# Designing a minibinder for the helical face of a MarR regulator

The binder covers a helical surface on a MarR-family DNA-binding transcriptional regulator from Arthrobacter. Charged residues mark both ends of this patch, with polar and nonpolar side chains between them.

Target sequence: MADHPRTQSFSTRALLDVLRPLLRKLQAERTISSGKLGILRYLADQDKATTSELALAIHVSPQGISLAARELLALRFVERTPDEDDRRKVWLHLTDSGRQKLAEEQMAGNVWLNQAVSEQLTHREREILQAAIPVLAKLGMENPHE

Starting design, an 87-residue minibinder: NELKEKALRIIKDFGEALFEDFLEFSRAPIAYYKKKLKKAGGDKEKRKETLKRMAKFLARKFLYQYEQFLKFAKKQIKKYKEKLKKQ

All structures and binding effects here are computed, not measured. Every edit changes the binder, and each variant is built on and compared with the incumbent, the best design so far.

## Across the patch, from Asp96 to Arg126

Problem: Binder Ile10, in helix 1, lies against target Ser118 and Glu119; Phe57, in helix 2, covers target Arg99, Gln100 and Ala103. Does I10L with F57L enhance binding?

Solution: No, predicted binding falls sharply, and no reliable pose emerges. Leucine keeps both positions hydrophobic, so shape may matter, though either edit could be responsible.

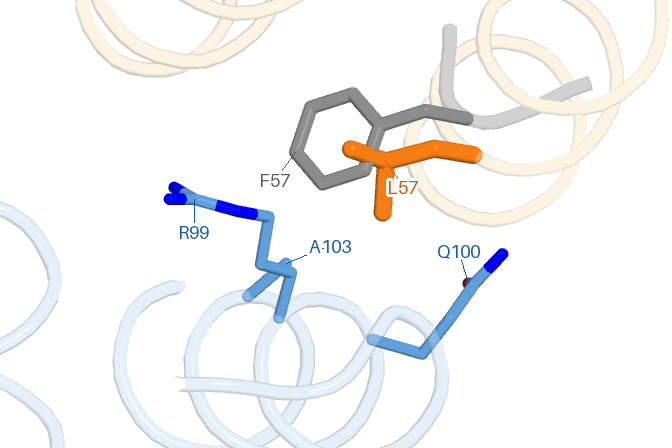
F57L beside target Arg99, Gln100 and Ala103, with the old side chain gray, the new one orange and target residues blue. Dashes in these pictures mark polar contacts in a single prediction; some don't hold up in repeat predictions, and the text doesn't count them.

Problem: Binder Tyr32 rests on target Arg99, and Arg53 forms a salt bridge with target Asp96. What is the expected effect of Y32Q with R53Y?

Solution: They are expected to diminish binding. The placement becomes uncertain, perhaps because an aromatic contact and a charge pair disappear together.

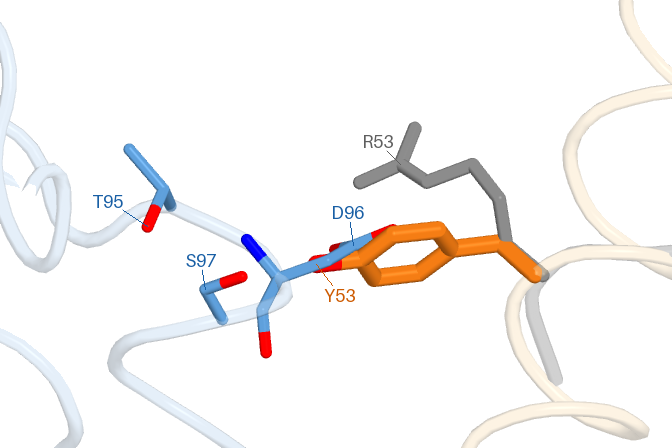
R53Y laid onto the earlier design's pose, near target Thr95, Asp96 and Ser97.

Problem: I10Y alone replaces the isoleucine against target Ser118 and Glu119. What is the consequence for binding?

Solution: Greatly reduced predicted binding, with no dependable pose. A large ring probably cannot fit where the compact, branched isoleucine sits.

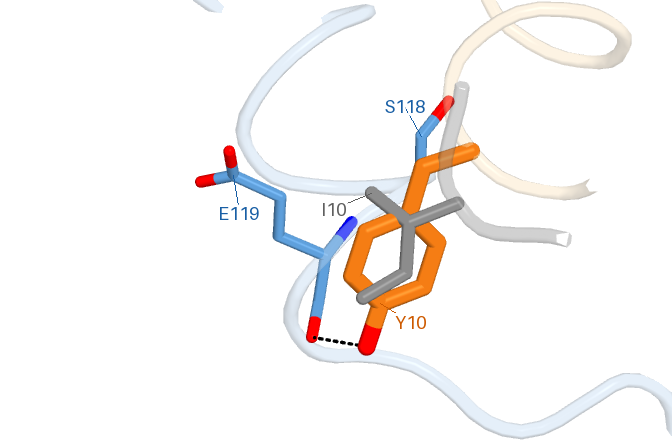
I10Y beside target Ser118 and Glu119.

Problem: Binder Phe14 lies over target Asn114 and Gln115, and Arg53 pairs with target Asp96. Is F14V with R53N a good idea?

Solution: No, predicted binding drops steeply and the docking is unresolved. Both replacements are shorter and may fail to reach their partners.

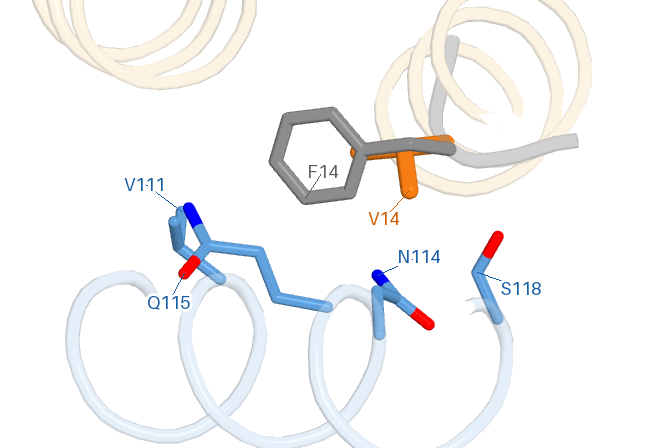
F14V with target Val111, Asn114, Gln115 and Ser118.

Problem: Binder Asp13 forms a salt bridge with target Arg126, and Phe72 covers target Gln115 and Glu119. Does D13N with F72M reduce affinity?

Solution: Yes, modelled affinity decreases. Asn13 only grazes target Ser118 and Arg126, while Met72 keeps the ring's partners. The lost charge or the lost flat surface could explain it.

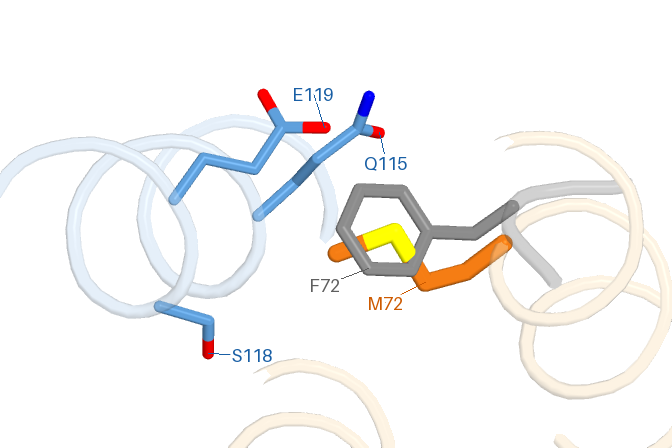
F72M with target Gln115, Ser118 and Glu119.

## Around Met107 and Asn114

Problem: Binder Asp21 hydrogen-bonds to target Asn114. Does D21H enhance binding?

Solution: No, it reduces predicted binding. His21 leans on target Met107 and Asn110 without that bond, and binder Ile10, Asp13 and Phe25 lose some packing. The bulkier ring may unsettle helix 1.

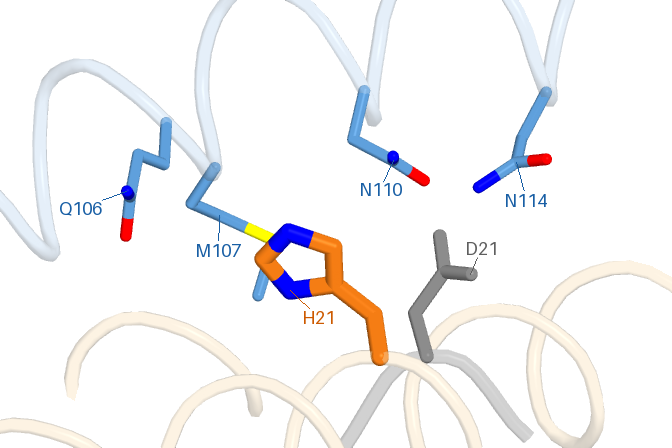
D21H among target Gln106, Met107, Asn110 and Asn114.

Problem: Binder Gln65 sits against target Met107. What effect is expected from Q65M?

Solution: It is expected to enhance binding, and it becomes the incumbent. Met65 only brushes Met107, while binder Lys61 gains contact with target Ala103 and Asp13 loses packing on target Arg126. A nonpolar neighbour may suit Met107, but the benefit could be indirect.

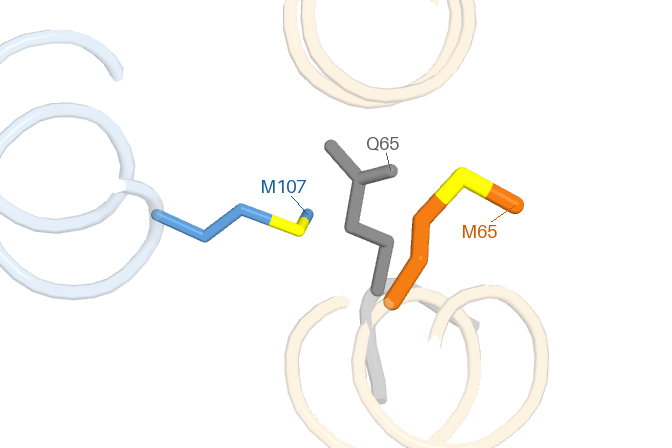
Q65M beside target Met107.

Problem: Binder Leu18 is in faint contact with target Val111 and Asn114. Summarise the consequence of L18N.

Solution: Enhanced predicted binding, so Asn18 joins Met65 in the incumbent. Its contacts are just as faint, and binder Phe25 loses touch with target Gln106, leaving the gain unexplained.

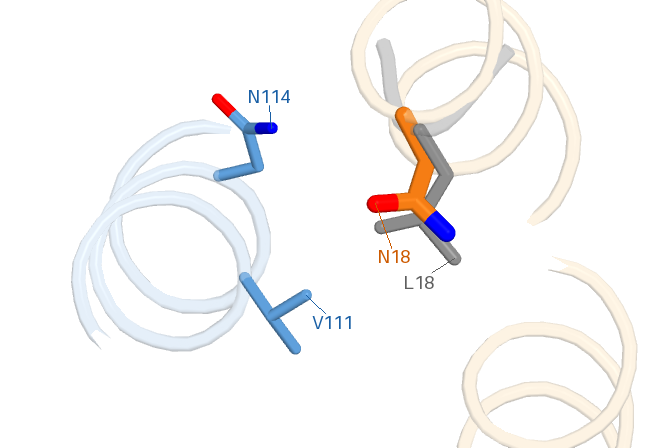
L18N near target Val111 and Asn114.

## The charged ends and their neighbours

Problem: Binder Asp13 and Arg53 form salt bridges with target Arg126 and Asp96, respectively. Is D13N with R53I worthwhile?

Solution: Predicted binding holds steady, so the incumbent stays. Both bridges vanish, but Ile53 rests on Asp96, and new hydrogen bonds link binder Asn18 to target Asn114 and binder Ile10, through a backbone contact, to target Ser118. These may compensate, or the exposed bridges may contribute little.

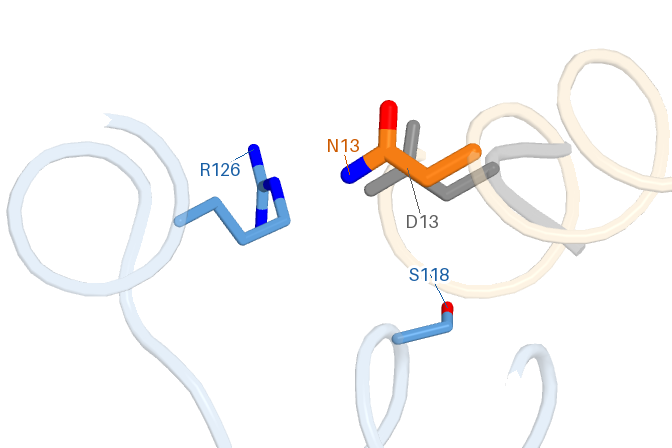
D13N near target Ser118 and Arg126.

Problem: Binder Tyr32 lies against target Arg99. Does Y32W reduce affinity?

Solution: No, computed affinity seems steady, and the edit is not kept. Trp32 retains Arg99 and hydrogen-bonds to target Asp47, but binder Tyr33 loses its hydrogen bond to target Asp96, perhaps an even trade.

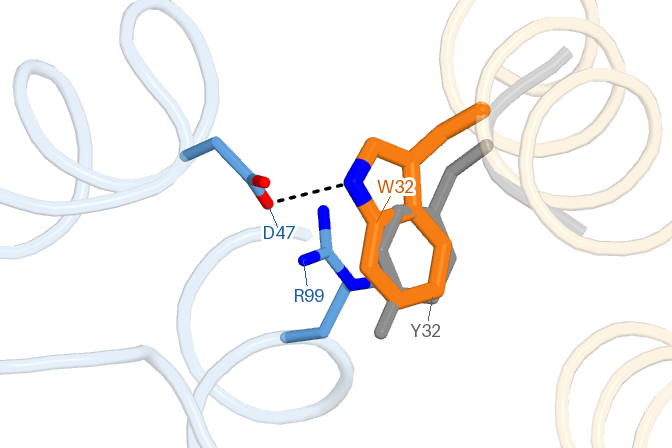
Y32W with target Asp47 and Arg99.

Problem: Binder Tyr64 contacts target Met107, and Phe72 covers target Gln115 and Glu119. Does Y64T with F72E enhance binding?

Solution: No, predicted binding is much weaker, with no trustworthy pose. Both rings are gone, and Glu72 would put a negative charge near Glu119; either change could be costly.

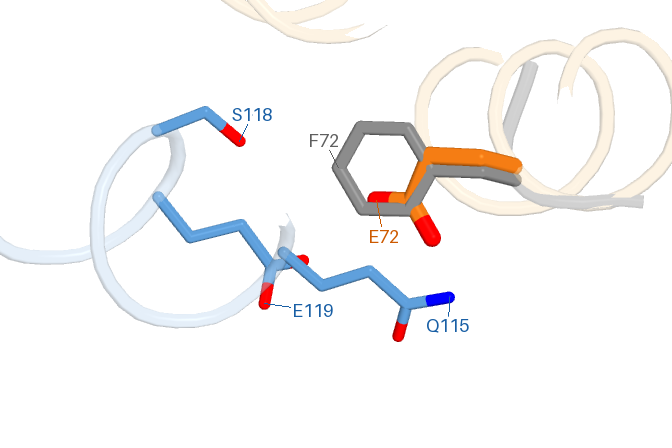
F72E laid onto the earlier design's pose, near target Gln115, Ser118 and Glu119.

## Along binder helix 2

Problem: Binder Lys61 touches target Ala103 and Met107, and Gln68 touches target Val111. What should we expect from K61F with Q68N?

Solution: They are expected to enhance binding greatly, and both enter the incumbent. Phe61 spans target Ala103, Glu104 and Met107, Asn68 keeps Val111, and binder Phe25 gains target Gln106 and Met107. A ring plausibly suits this largely nonpolar spot better than a charge, though the edits' shares are not separated.

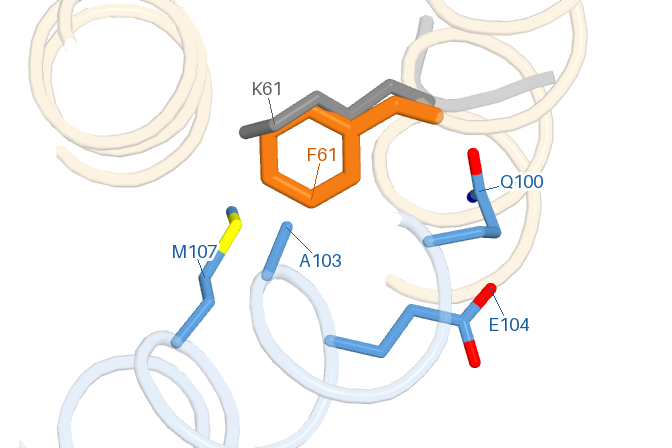
K61F with target Gln100, Ala103, Glu104 and Met107.

Problem: Binder Phe61 spans target Ala103, Glu104 and Met107, and Gln76 hydrogen-bonds to target Glu119. Summarise the consequence of F61I with Q76R.

Solution: Reduced predicted binding. Ile61 contacts target Gln100 and Ala103 but misses Glu104 and Met107. Arg76 forms a salt bridge with Glu119 as binder Lys75 loses its own. Poorer coverage of Met107 is a possible cause.

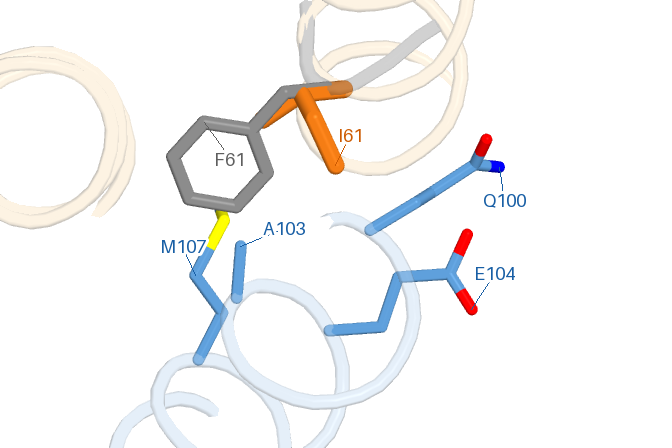
F61I with target Gln100, Ala103, Glu104 and Met107.

Problem: Q76R alone replaces the glutamine bonded to target Glu119. Good idea or bad?

Solution: Neither; predicted binding holds steady and Gln76 stays. Arg76 pairs with Glu119 while binder Lys75 and Lys79 let go, apparently just exchanging partners. This points to F61I as the cause of the previous loss.

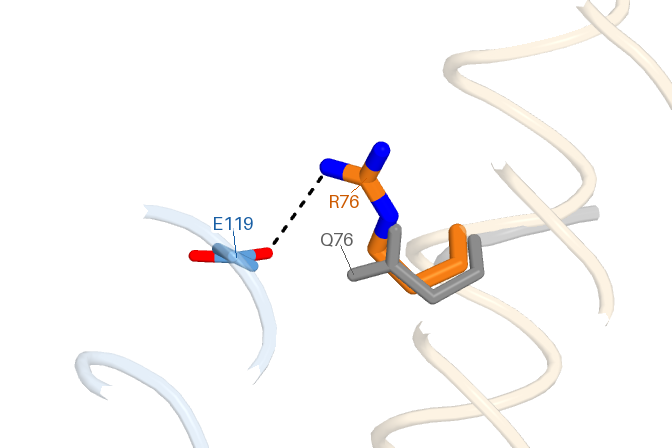
Q76R beside target Glu119.

## Helix 1 and its surroundings

Problem: Binder Lys12 and Thr50 make no lasting contact with the target. Does K12R with T50I reduce affinity?

Solution: No, modelled affinity seems steady, and neither edit is kept. The new side chains also stay clear of the target, which probably explains it.

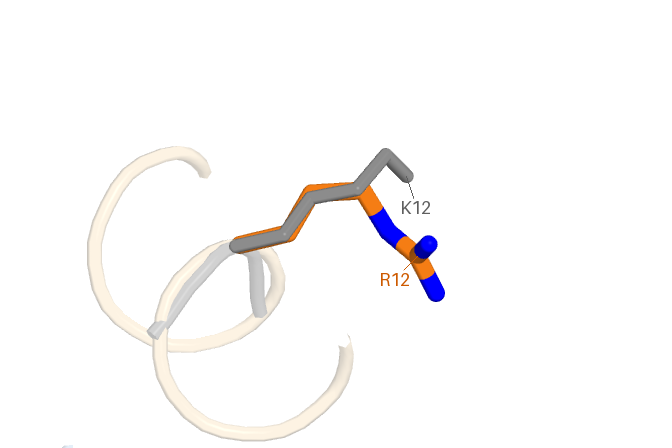
K12R, with no target residue close enough to draw.

Problem: Binder Tyr32 rests on target Arg99, and Phe61 covers target Ala103, Glu104 and Met107. Does Y32R with F61L enhance binding?

Solution: No, it reduces predicted binding. Arg32 brings positive charge close to Arg99, Leu61 loses Glu104, and binder Tyr33 loses packing on target Asp96 and Arg99. Repulsion and thinner coverage may both contribute.

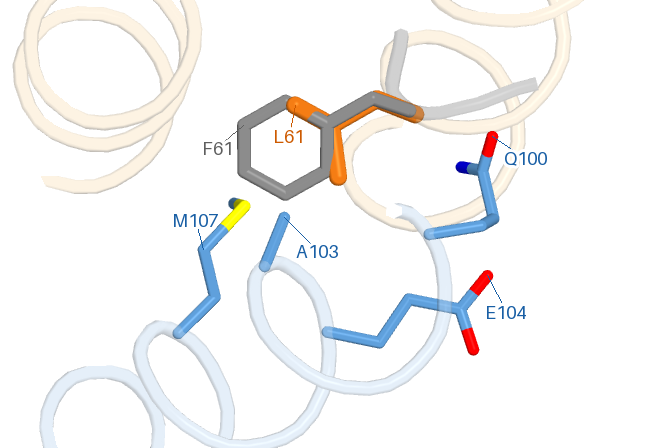
F61L with target Gln100, Ala103, Glu104 and Met107.

Problem: Binder Phe22 just grazes target Met107. What is the expected effect of F22H?

Solution: It is expected to diminish binding. His22 meets target Met107, Asn110 and Val111, hydrogen-bonding to Asn110, Asn114 and the Val111 backbone. However, binder Asp21 loses Asn110 and Ala17 loses Asn114, so the new contacts may displace more useful ones.

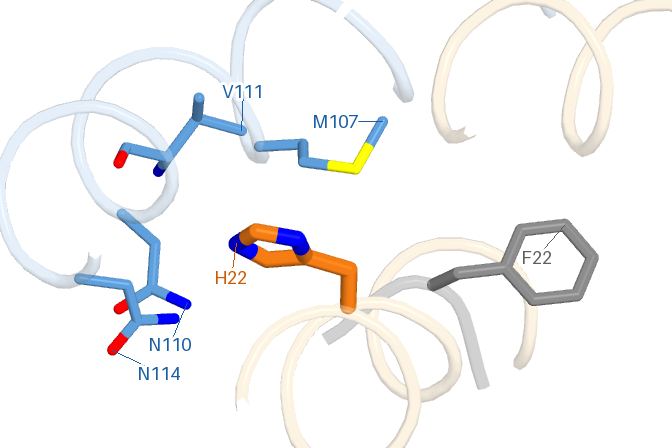
F22H among target Met107, Asn110, Val111 and Asn114.

Problem: Binder Asp13 forms a salt bridge with target Arg126. Summarise the consequence of D13L.

Solution: Essentially unaltered predicted binding, so Asp13 stays. Leu13 lies against Arg126 instead, suggesting that nonpolar contact can stand in for the charge pair.

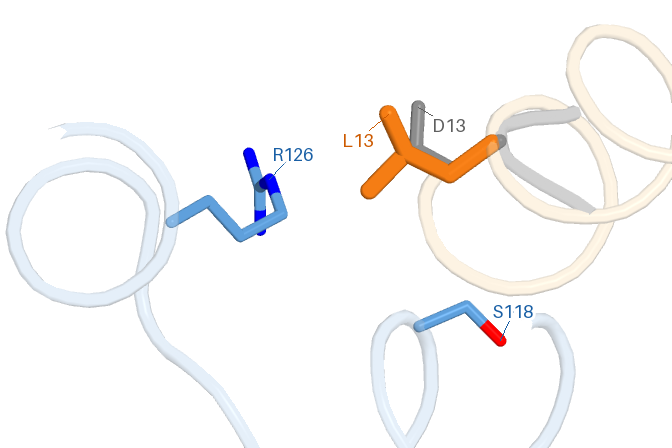
D13L near target Ser118 and Arg126.

## What this surface asks of a binder

The best design carries L18N, K61F, Q65M and Q68N. It is predicted to bind far better than the start, with a confidently modelled interface.

Final sequence: NELKEKALRIIKDFGEANFEDFLEFSRAPIAYYKKKLKKAGGDKEKRKETLKRMAKFLARFFLYMYENFLKFAKKQIKKYKEKLKKQ

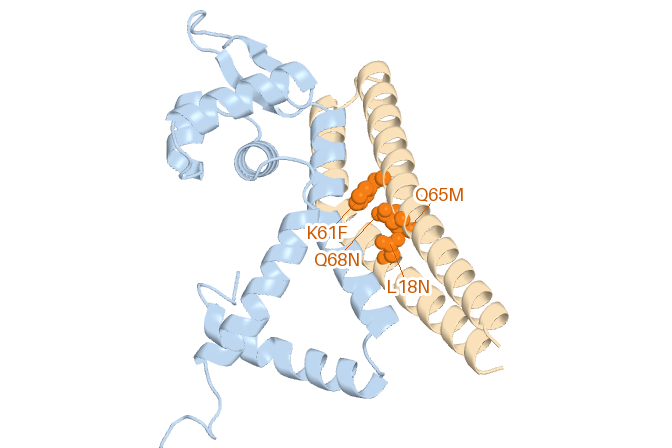
The whole final complex, with the target pale blue, the binder pale orange and side chains that differ from the start as orange spheres.

The predictions favor nonpolar cover around target Ala103 and Met107: phenylalanine at binder position 61, flanked by Phe25, Phe57, Tyr64 and Met65. Beside target Asn110 and Asn114, they favor a small hydrogen-bond acceptor, Asp21, and, for unclear reasons, Asn18 nearby.

Toward target Gln115, Ser118 and Glu119, they favor compact Ile10 and the rings of Phe14 and Phe72, with polar or positive side chains facing Glu119. Against target Arg99, either tyrosine or tryptophan serves at position 32. The evidence for binder Phe14, Phe57, Tyr64, Asn68 and Phe72 comes only from paired edits, and Phe25 is never varied.

The predictions argue against tyrosine at binder position 10, histidine at 21 or 22, and smaller side chains at 61, and less directly against like charges facing target Arg99 or Glu119. The outer salt bridges appear replaceable, and an added hydrogen bond or charge pair seems to offer little when it displaces an existing one.